# Fitting a nanobody to ribosomal protein bL21

How do you grip a surface where acids, bases, exposed backbone and greasy side chains sit side by side? Every polar group we cover gives up water and needs a new partner, while the hydrocarbon next door needs a close fit. That is our problem on bL21, a protein of the bacterial large ribosomal subunit.

Here is the target: MYAVVVTGGKQYKVAEGDILFVEKLTADVDSTVELDNVLLVGKDNGETVVGKPMVEGAKVTAKVLAQGKAKKVVVFKYKPKKDYRKKQGHRQPYTKIQIEKINA

And here is our starting nanobody: QVQLQESGGGLVQAGGSLRLSCAASGSTLIIYEMGWYRQAPGKEREFVAAITIDGTRTYRDSVKGRFTISRDNAKNTVYLQMNSLKPEDTAVYYCAALYRTYDGYIRYWGQGTQVTVSS

Backbone model:
Amino acid sequence: MYAVVVTGGKQYKVAEGDILFVEKLTADVDSTVELDNVLLVGKDNGETVVGKPMVEGAKVTAKVLAQGKAKKVVVFKYKPKKDYRKKQGHRQPYTKIQIEKINA
Amino acid sequence: QVQLQESGGGLVQAGGSLRLSCAASGSTLIIYEMGWYRQAPGKEREFVAAITIDGTRTYRDSVKGRFTISRDNAKNTVYLQMNSLKPEDTAVYYCAALYRTYDGYIRYWGQGTQVTVSS
Repeated sequence: MYAVVVTGGKQYKVAEGDILFVEKLTADVDSTVELDNVLLVGKDNGETVVGKPMVEGAKVTAKVLAQGKAKKVVVFKYKPKKDYRKKQGHRQPYTKIQIEKINA
Repeated sequence: QVQLQESGGGLVQAGGSLRLSCAASGSTLIIYEMGWYRQAPGKEREFVAAITIDGTRTYRDSVKGRFTISRDNAKNTVYLQMNSLKPEDTAVYYCAALYRTYDGYIRYWGQGTQVTVSS
């Protein structure tokens, strides 16, 4: 069984046990994540439930494994005075999660 | 100036329920995530629950199944329904909002609302 979910403005096709890197979610490691924005569920019997726009009552649960930031590529340096450069290596926040259960 | 206004705190007996609300105002930036932290006397502030603009919810393990977070994006308001309250849930509850900026996020805090659960 799989689901298509939306979080952080992006779609993910997920199955139980999958590990994903998603847009930042505020939580400690081992916190529970509930993904209620489910577009589609593919069942093991071959049936597909398609949302209009969301599948009502469907939910995907996950666990937070880690918090992090992706390394930002600095493609251009301005001509700055040295004492104002405080944002070198700015990184985009992400949250690593593991899918536990698809409730459809 | 961003402001977060909490309401709904109070005194309740163990096993009871409360619903917290927090409304954000003072900016046109998108609020990516709203949530709740709490701080009991003599303890560090701890994460309770959060919800993103997409409806992704995250809960501290000890409140899972008892607390439900929800959000009204049109009103920039977050709610925390707290059921089956226990004395250990006694704390000042702080609203937090994570605003999306062009290069990241900025977090703002409310002033807090007291929740007291008597045995």

All structures and binding outcomes here are predicted, and none is measured. Numbering runs sequentially along each chain, without an antibody scheme. The nanobody engages through its three binding loops, CDR1 to CDR3, and some framework. Each round applies script-chosen swaps to the running best, initially this starting design.

## 1. Asp54His

We begin in CDR2, where Asp54 lies against target Thr7 and hydrogen-bonds to the backbone of target Gly8 and Gly9. The Asp54His variant shows poorer predicted binding. No reliable pose emerges, but a bulky ring plausibly suits that glycine loop less than a compact carboxylate.

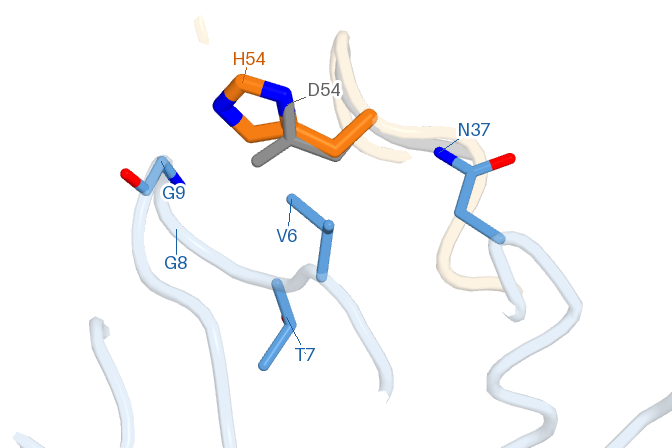
Asp54His beside target Thr7, Gly8 and Gly9, with the old side chain gray, the new one orange and target residues blue. The close-ups each come from a single predicted structure, whose polar contacts are dashed; the description keeps to bonds found in a majority of the models.

## 2. Ile30Ser + Glu33Gln + Thr58Val

In CDR1, Ile30 has no lasting contact and Glu33 hydrogen-bonds to target Thr26; in CDR2, Thr58 rests on target Ala27. Together, the swaps weaken predicted binding. The variant cannot be placed with confidence, and we cannot single out a culprit.

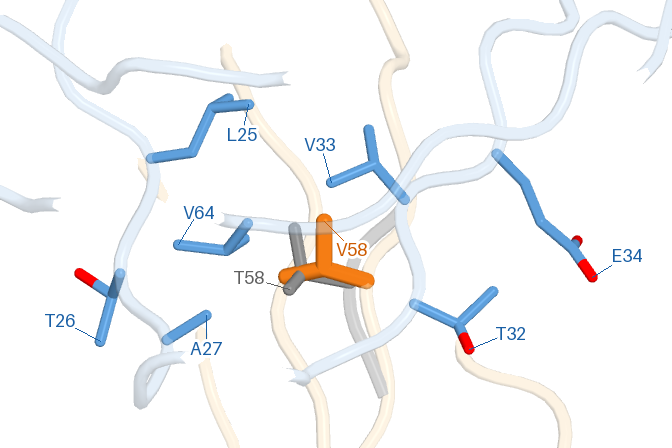
Thr58Val, overlaid on the earlier pose, near target Thr26, Ala27 and Val33.

## 3. Thr56Ile

Thr56 in CDR2 hydrogen-bonds to target Thr7 and leans on target Leu25 and Leu35. With isoleucine, predicted affinity is higher, and this becomes the running best. The hydrogen bond goes but both leucine contacts stay, so extra hydrocarbon probably suits this greasy patch. Elsewhere, binder Arg100 gains a salt bridge to target Glu23, which may also help.

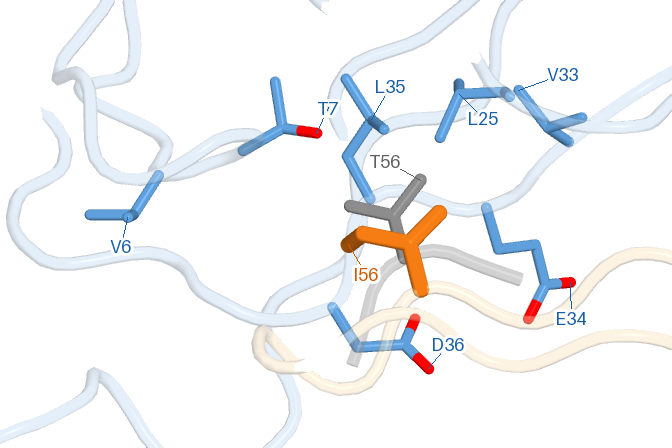
Thr56Ile among target Thr7, Leu25 and Leu35.

## 4. Ile106Pro

Ile106 in CDR3 has no consistent partner on the target. Against the running best, Ile106Pro likely loses on predicted binding. Proline finds no partner either, while binder Asp103 and Tyr105 lose their packing against target His90 and Lys24, respectively. Its constrained backbone may distort the loop.

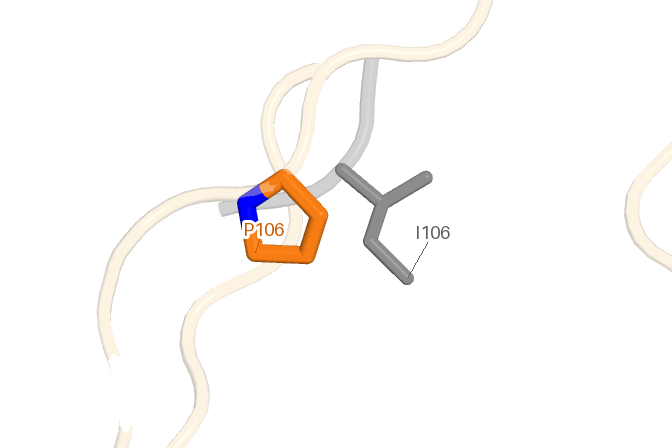
Ile106Pro, with no target residue near enough to draw.

## 5. Arg57Lys

Arg57 in CDR2 forms a salt bridge with target Asp36. The lysine variant is modelled as equivalent to the running best, so we keep arginine. The bridge survives, suggesting that either positive side chain serves.

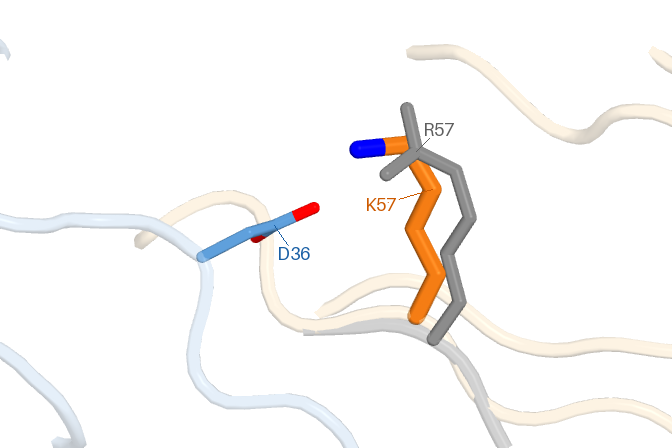
Arg57Lys next to target Asp36.

## 6. Glu33Tyr + Leu98Tyr + Gly104Ala

Glu33 hydrogen-bonds to target Thr26, while in CDR3, Leu98 lies against target Lys24 and Gly104 grazes target Gln92. This variant shows much poorer predicted binding, with no trustworthy pose. The new rings may crowd the target loop, though we cannot separate their effects from alanine's.

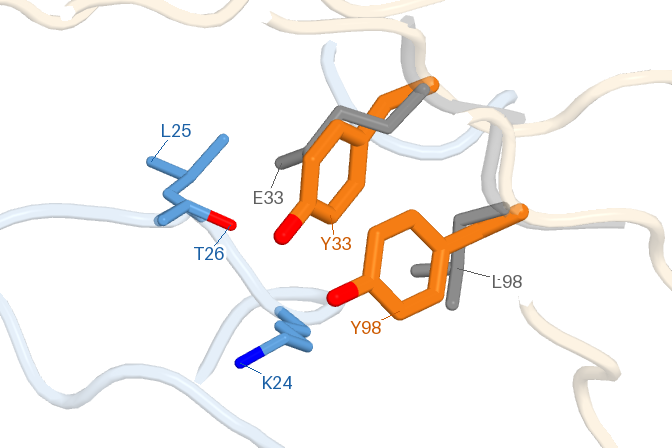
Glu33Tyr and Leu98Tyr, overlaid on the earlier pose, by target Lys24, Leu25 and Thr26.

## 7. Tyr32Trp

Tyr32 in CDR1 sits against target Glu23 and hydrogen-bonds to the backbone of target Lys24. Tyr32Trp leaves predicted binding essentially unchanged, and tyrosine stays. Tryptophan preserves those contacts and reaches target Gly8, so the larger ring apparently fits without adding much.

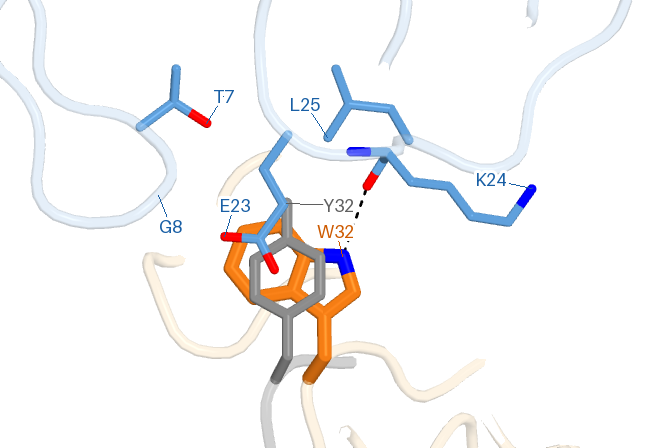
Tyr32Trp near target Gly8, Glu23 and Lys24.

## 8. Arg100Gln + Asp103Asn + Arg107Lys

Now consider the charges in CDR3. Arg100 pairs with target Glu23, Asp103 hydrogen-bonds to target His90, and Arg107 sits near the likewise positive target Lys24. Predicted affinity is far lower than for the running best, and no dependable pose results. Neutralizing Arg100 or Asp103 could be responsible, but neither is tested alone.

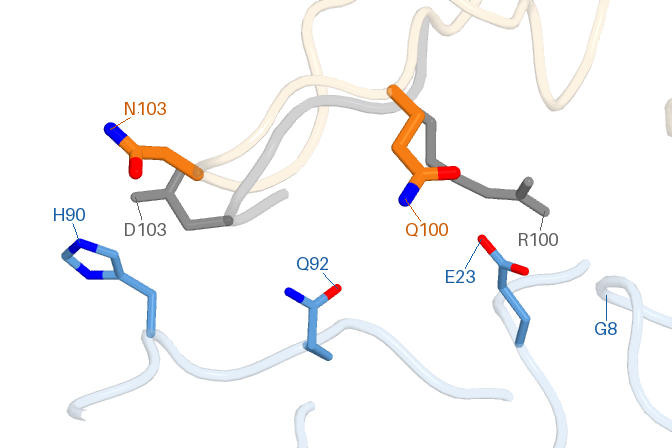
Arg100Gln and Asp103Asn, overlaid on the earlier pose, near target Glu23 and His90.

## 9. Tyr32His + Ile56Tyr + Tyr105Phe

Tyr32 meets target Glu23 and Lys24, and Ile56 covers the target's leucine patch. Tyr105 in CDR3 hydrogen-bonds to target Glu23 and rests against target Lys24 and Pro93. Against the running best, this trio likely loses heavily on predicted binding.

The nanobody docks differently: His32 and Tyr56 meet target Tyr2, Tyr56 bonds to target Asp44, and Phe105 lies on target Val4, Leu39 and Leu40. Disturbing all three loops presumably undoes the original fit.

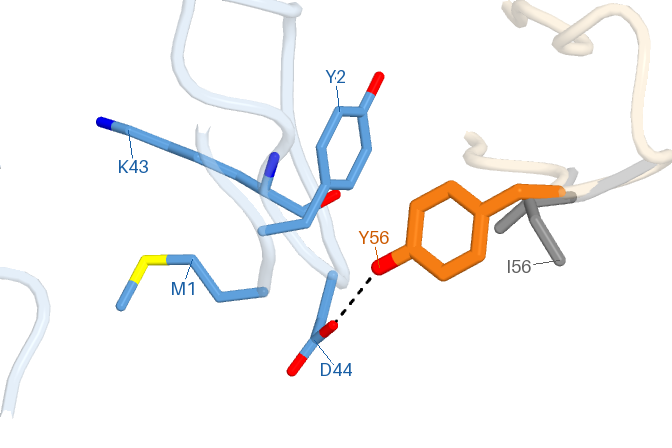
Ile56Tyr near target Tyr2 and Asp44, with the old binder overlaid on the new pose.

## 10. Thr52Asn + Gly104Asp + Arg107Lys

Thr52 in CDR2 only brushes target Leu25, Gly104 skims target Gln92, and Arg107 remains near target Lys24. This variant is modelled as an improved binder, and all three swaps join the running best.

Asn52 hydrogen-bonds to target Thr7, Asp104 forms a salt bridge with target Lys69, and Lys107 has no persistent contact. New polar partners and reduced repulsion could each contribute, so the credit belongs to the set.

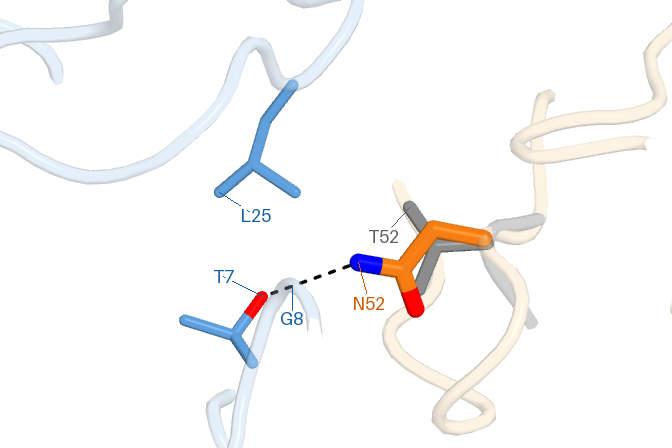
Thr52Asn beside target Thr7, Gly8 and Leu25.

## 11. Glu33Asp

Glu33 hydrogen-bonds to both backbone and side chain of target Thr26. The Glu33Asp variant shows about the same predicted binding and is not adopted. The shorter acid scarcely reaches Thr26, and the pose shifts. Binder Tyr32 and Asn52 lose hydrogen bonds, but framework Phe47 picks up target Ala27 and Asp28, perhaps compensating.

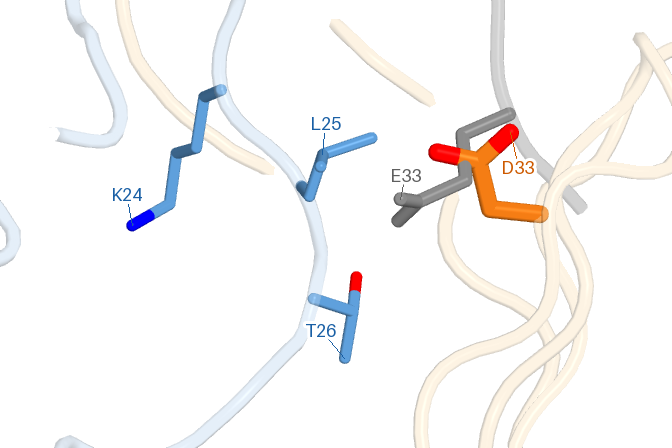
Glu33Asp by target Lys24, Leu25 and Thr26.

## 12. Glu33Asp + Ile56Thr + Thr58Ala

Glu33 and Thr58 both hydrogen-bond to target Thr26, while Ile56 covers target Thr7, Leu25 and Leu35. Predicted affinity is similar, so the running best stands. Asp33 bonds to target Thr26, Thr56 retains only target Leu25, and Ala58 touches target Ala27 and Val33. The pose shifts again, and new contacts from binder Phe47 may offset the smaller side chains.

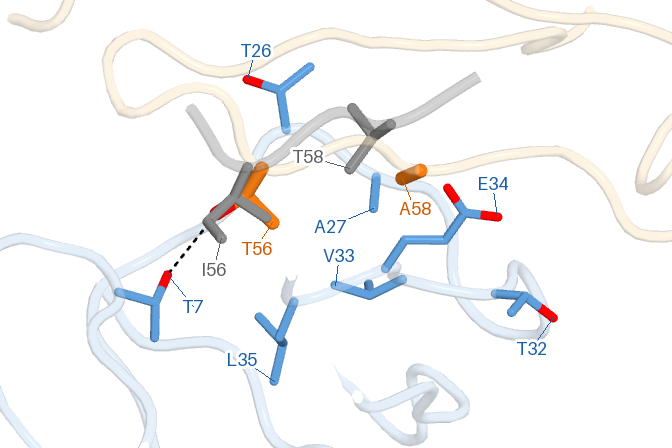
Ile56Thr and Thr58Ala near target Ala27, Val33 and Leu35.

## 13. Tyr32Glu + Glu33Tyr + Asp103Leu

Tyr32 and Glu33 hold the target stretch from Glu23 to Thr26, and Asp103 rests on target His90. Computed affinity is far lower than for the running best, with no convincing pose. An acid beside target Glu23 may be repelled, and Tyr33 may crowd the loop, but neither effect is isolated.

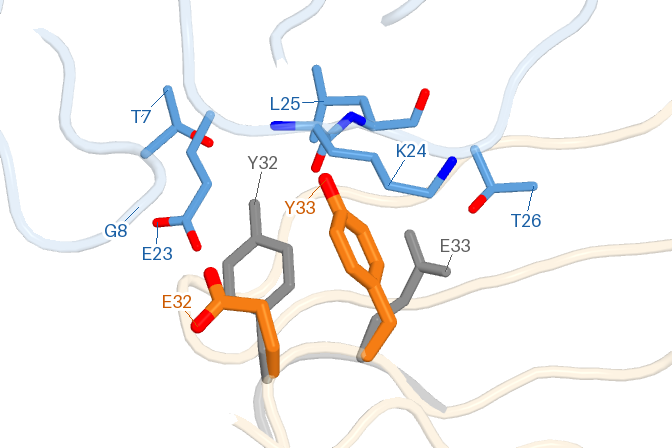
Tyr32Glu and Glu33Tyr, overlaid on the earlier pose, near target Glu23, Lys24 and Thr26.

## 14. Ala50Ser

Ala50 in CDR2 makes only glancing contact with target Thr26. Against the running best, Ala50Ser likely loses on predicted binding. Yet serine adds a hydrogen bond to that residue's backbone, so the contacts don't explain the loss. Perhaps stripping water from the hydroxyl costs more than the bond repays.

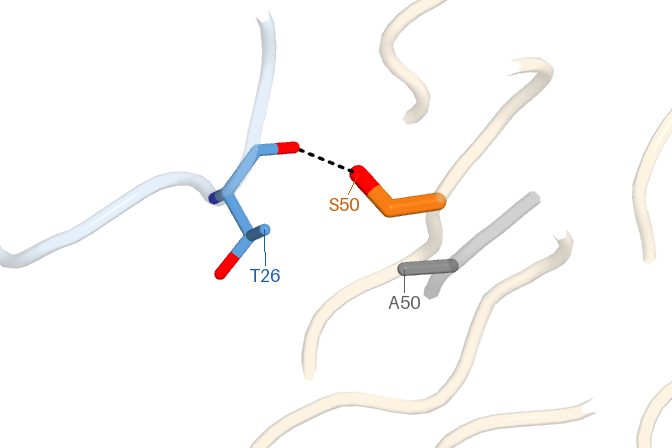
Ala50Ser next to target Thr26.

## 15. Tyr32Met

We return to Tyr32, with its contacts to target Glu23 and the Lys24 backbone. The methionine variant is modelled as equivalent to the running best, which we keep. Met32 trades those contacts for target Gly8, and binder Asp104 loses its salt bridge. Fresh packing by binder Asn52 and Ile53 may balance the losses.

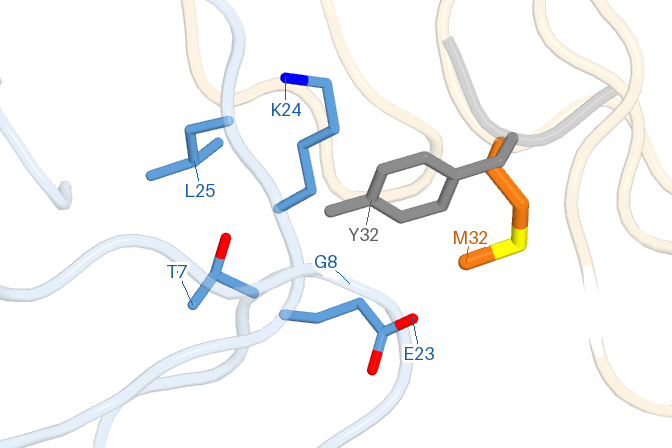
Tyr32Met near target Gly8, Glu23 and Lys24.

## 16. Asp54Gln + Asp103Tyr + Tyr105His

Asp54 grips the target's glycine loop, Asp103 touches target His90, and Tyr105 spans target Glu23, Lys24 and Pro93. This variant shows much poorer predicted binding. In a shifted pose, Gln54 keeps target Gly8 but loses Gly9, Tyr103 hardly reaches His90, and His105 has no stable partner. Loosening CDR2 and CDR3 together is a plausible cause.

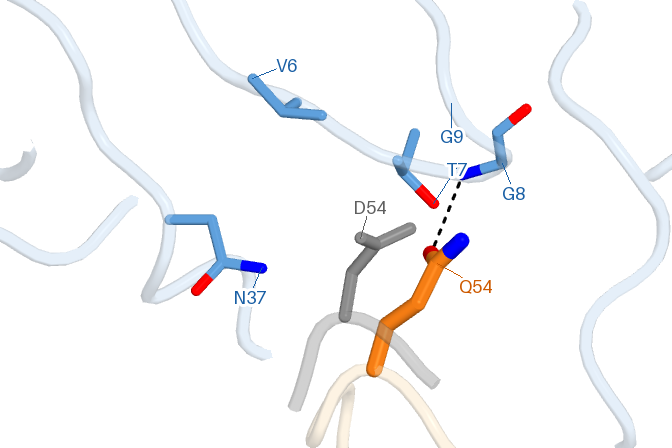
Asp54Gln beside target Gly8, Gly9 and Asn37.

## 17. Glu33Gln + Asn52Thr + Ile56Thr

Glu33 bonds to target Thr26, Asn52 bonds to target Thr7, and Ile56 covers the leucine patch. These swaps greatly weaken predicted binding. Gln33 keeps the bond to Thr26's backbone but not its side chain, and Thr52 releases Thr7, which Thr56 now bonds to. Reversing two adopted swaps probably contributes, although Gln33 may share the blame.

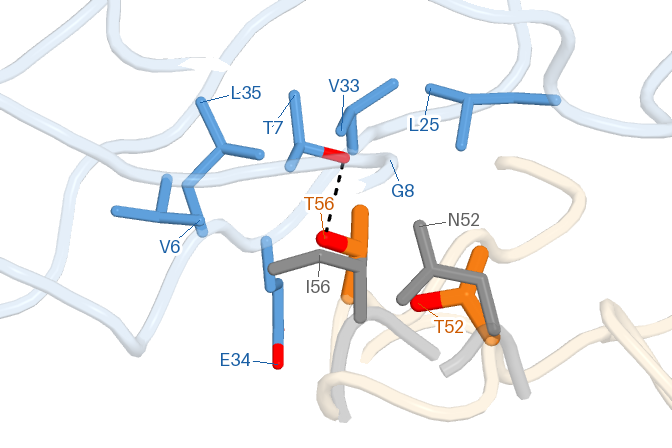
Asn52Thr and Ile56Thr among target Thr7, Leu25 and Leu35.

## What this target wants

Our overall best comes from round 10 and carries Thr52Asn + Thr56Ile + Gly104Asp + Arg107Lys. It is predicted to bind far better than the start, with moderate confidence in the interface.

Here is its sequence: QVQLQESGGGLVQAGGSLRLSCAASGSTLIIYEMGWYRQAPGKEREFVAAINIDGIRTYRDSVKGRFTISRDNAKNTVYLQMNSLKPEDTAVYYCAALYRTYDDYIKYWGQGTQVTVSS

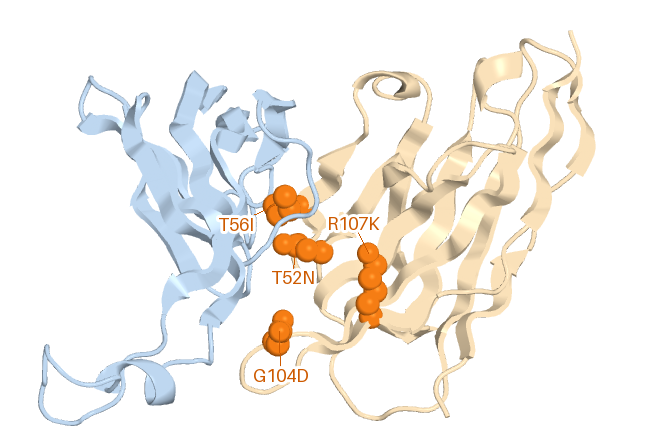
The final complex, with the target pale blue, the binder pale orange and side chains changed from the start as orange spheres.

So what do we take home? In CDR2, the predictions favor isoleucine at 56 over target Leu25 and Leu35, the only swap that helps alone, although a shifted pose can accommodate threonine. They favor aspartate at 54 against the target's glycine loop and accept either arginine or lysine at 57, opposite target Asp36. Binder Asn52, Asp104 and Lys107 are favored as a set.

In CDR1, position 33 takes either acid near target Thr26, and position 32 takes large, uncharged tyrosine, tryptophan or methionine. In CDR3, Arg100 and Tyr105 facing target Glu23, and Asp103 facing target His90, look worth keeping, though that evidence comes from combined swaps.

The predictions disfavor histidine at binder position 54, proline at 106, serine at 50, and every tested combination that removes the acid at 33. They favor compact polar side chains around a snug hydrophobic contact, and an added hydrogen bond does not always pay.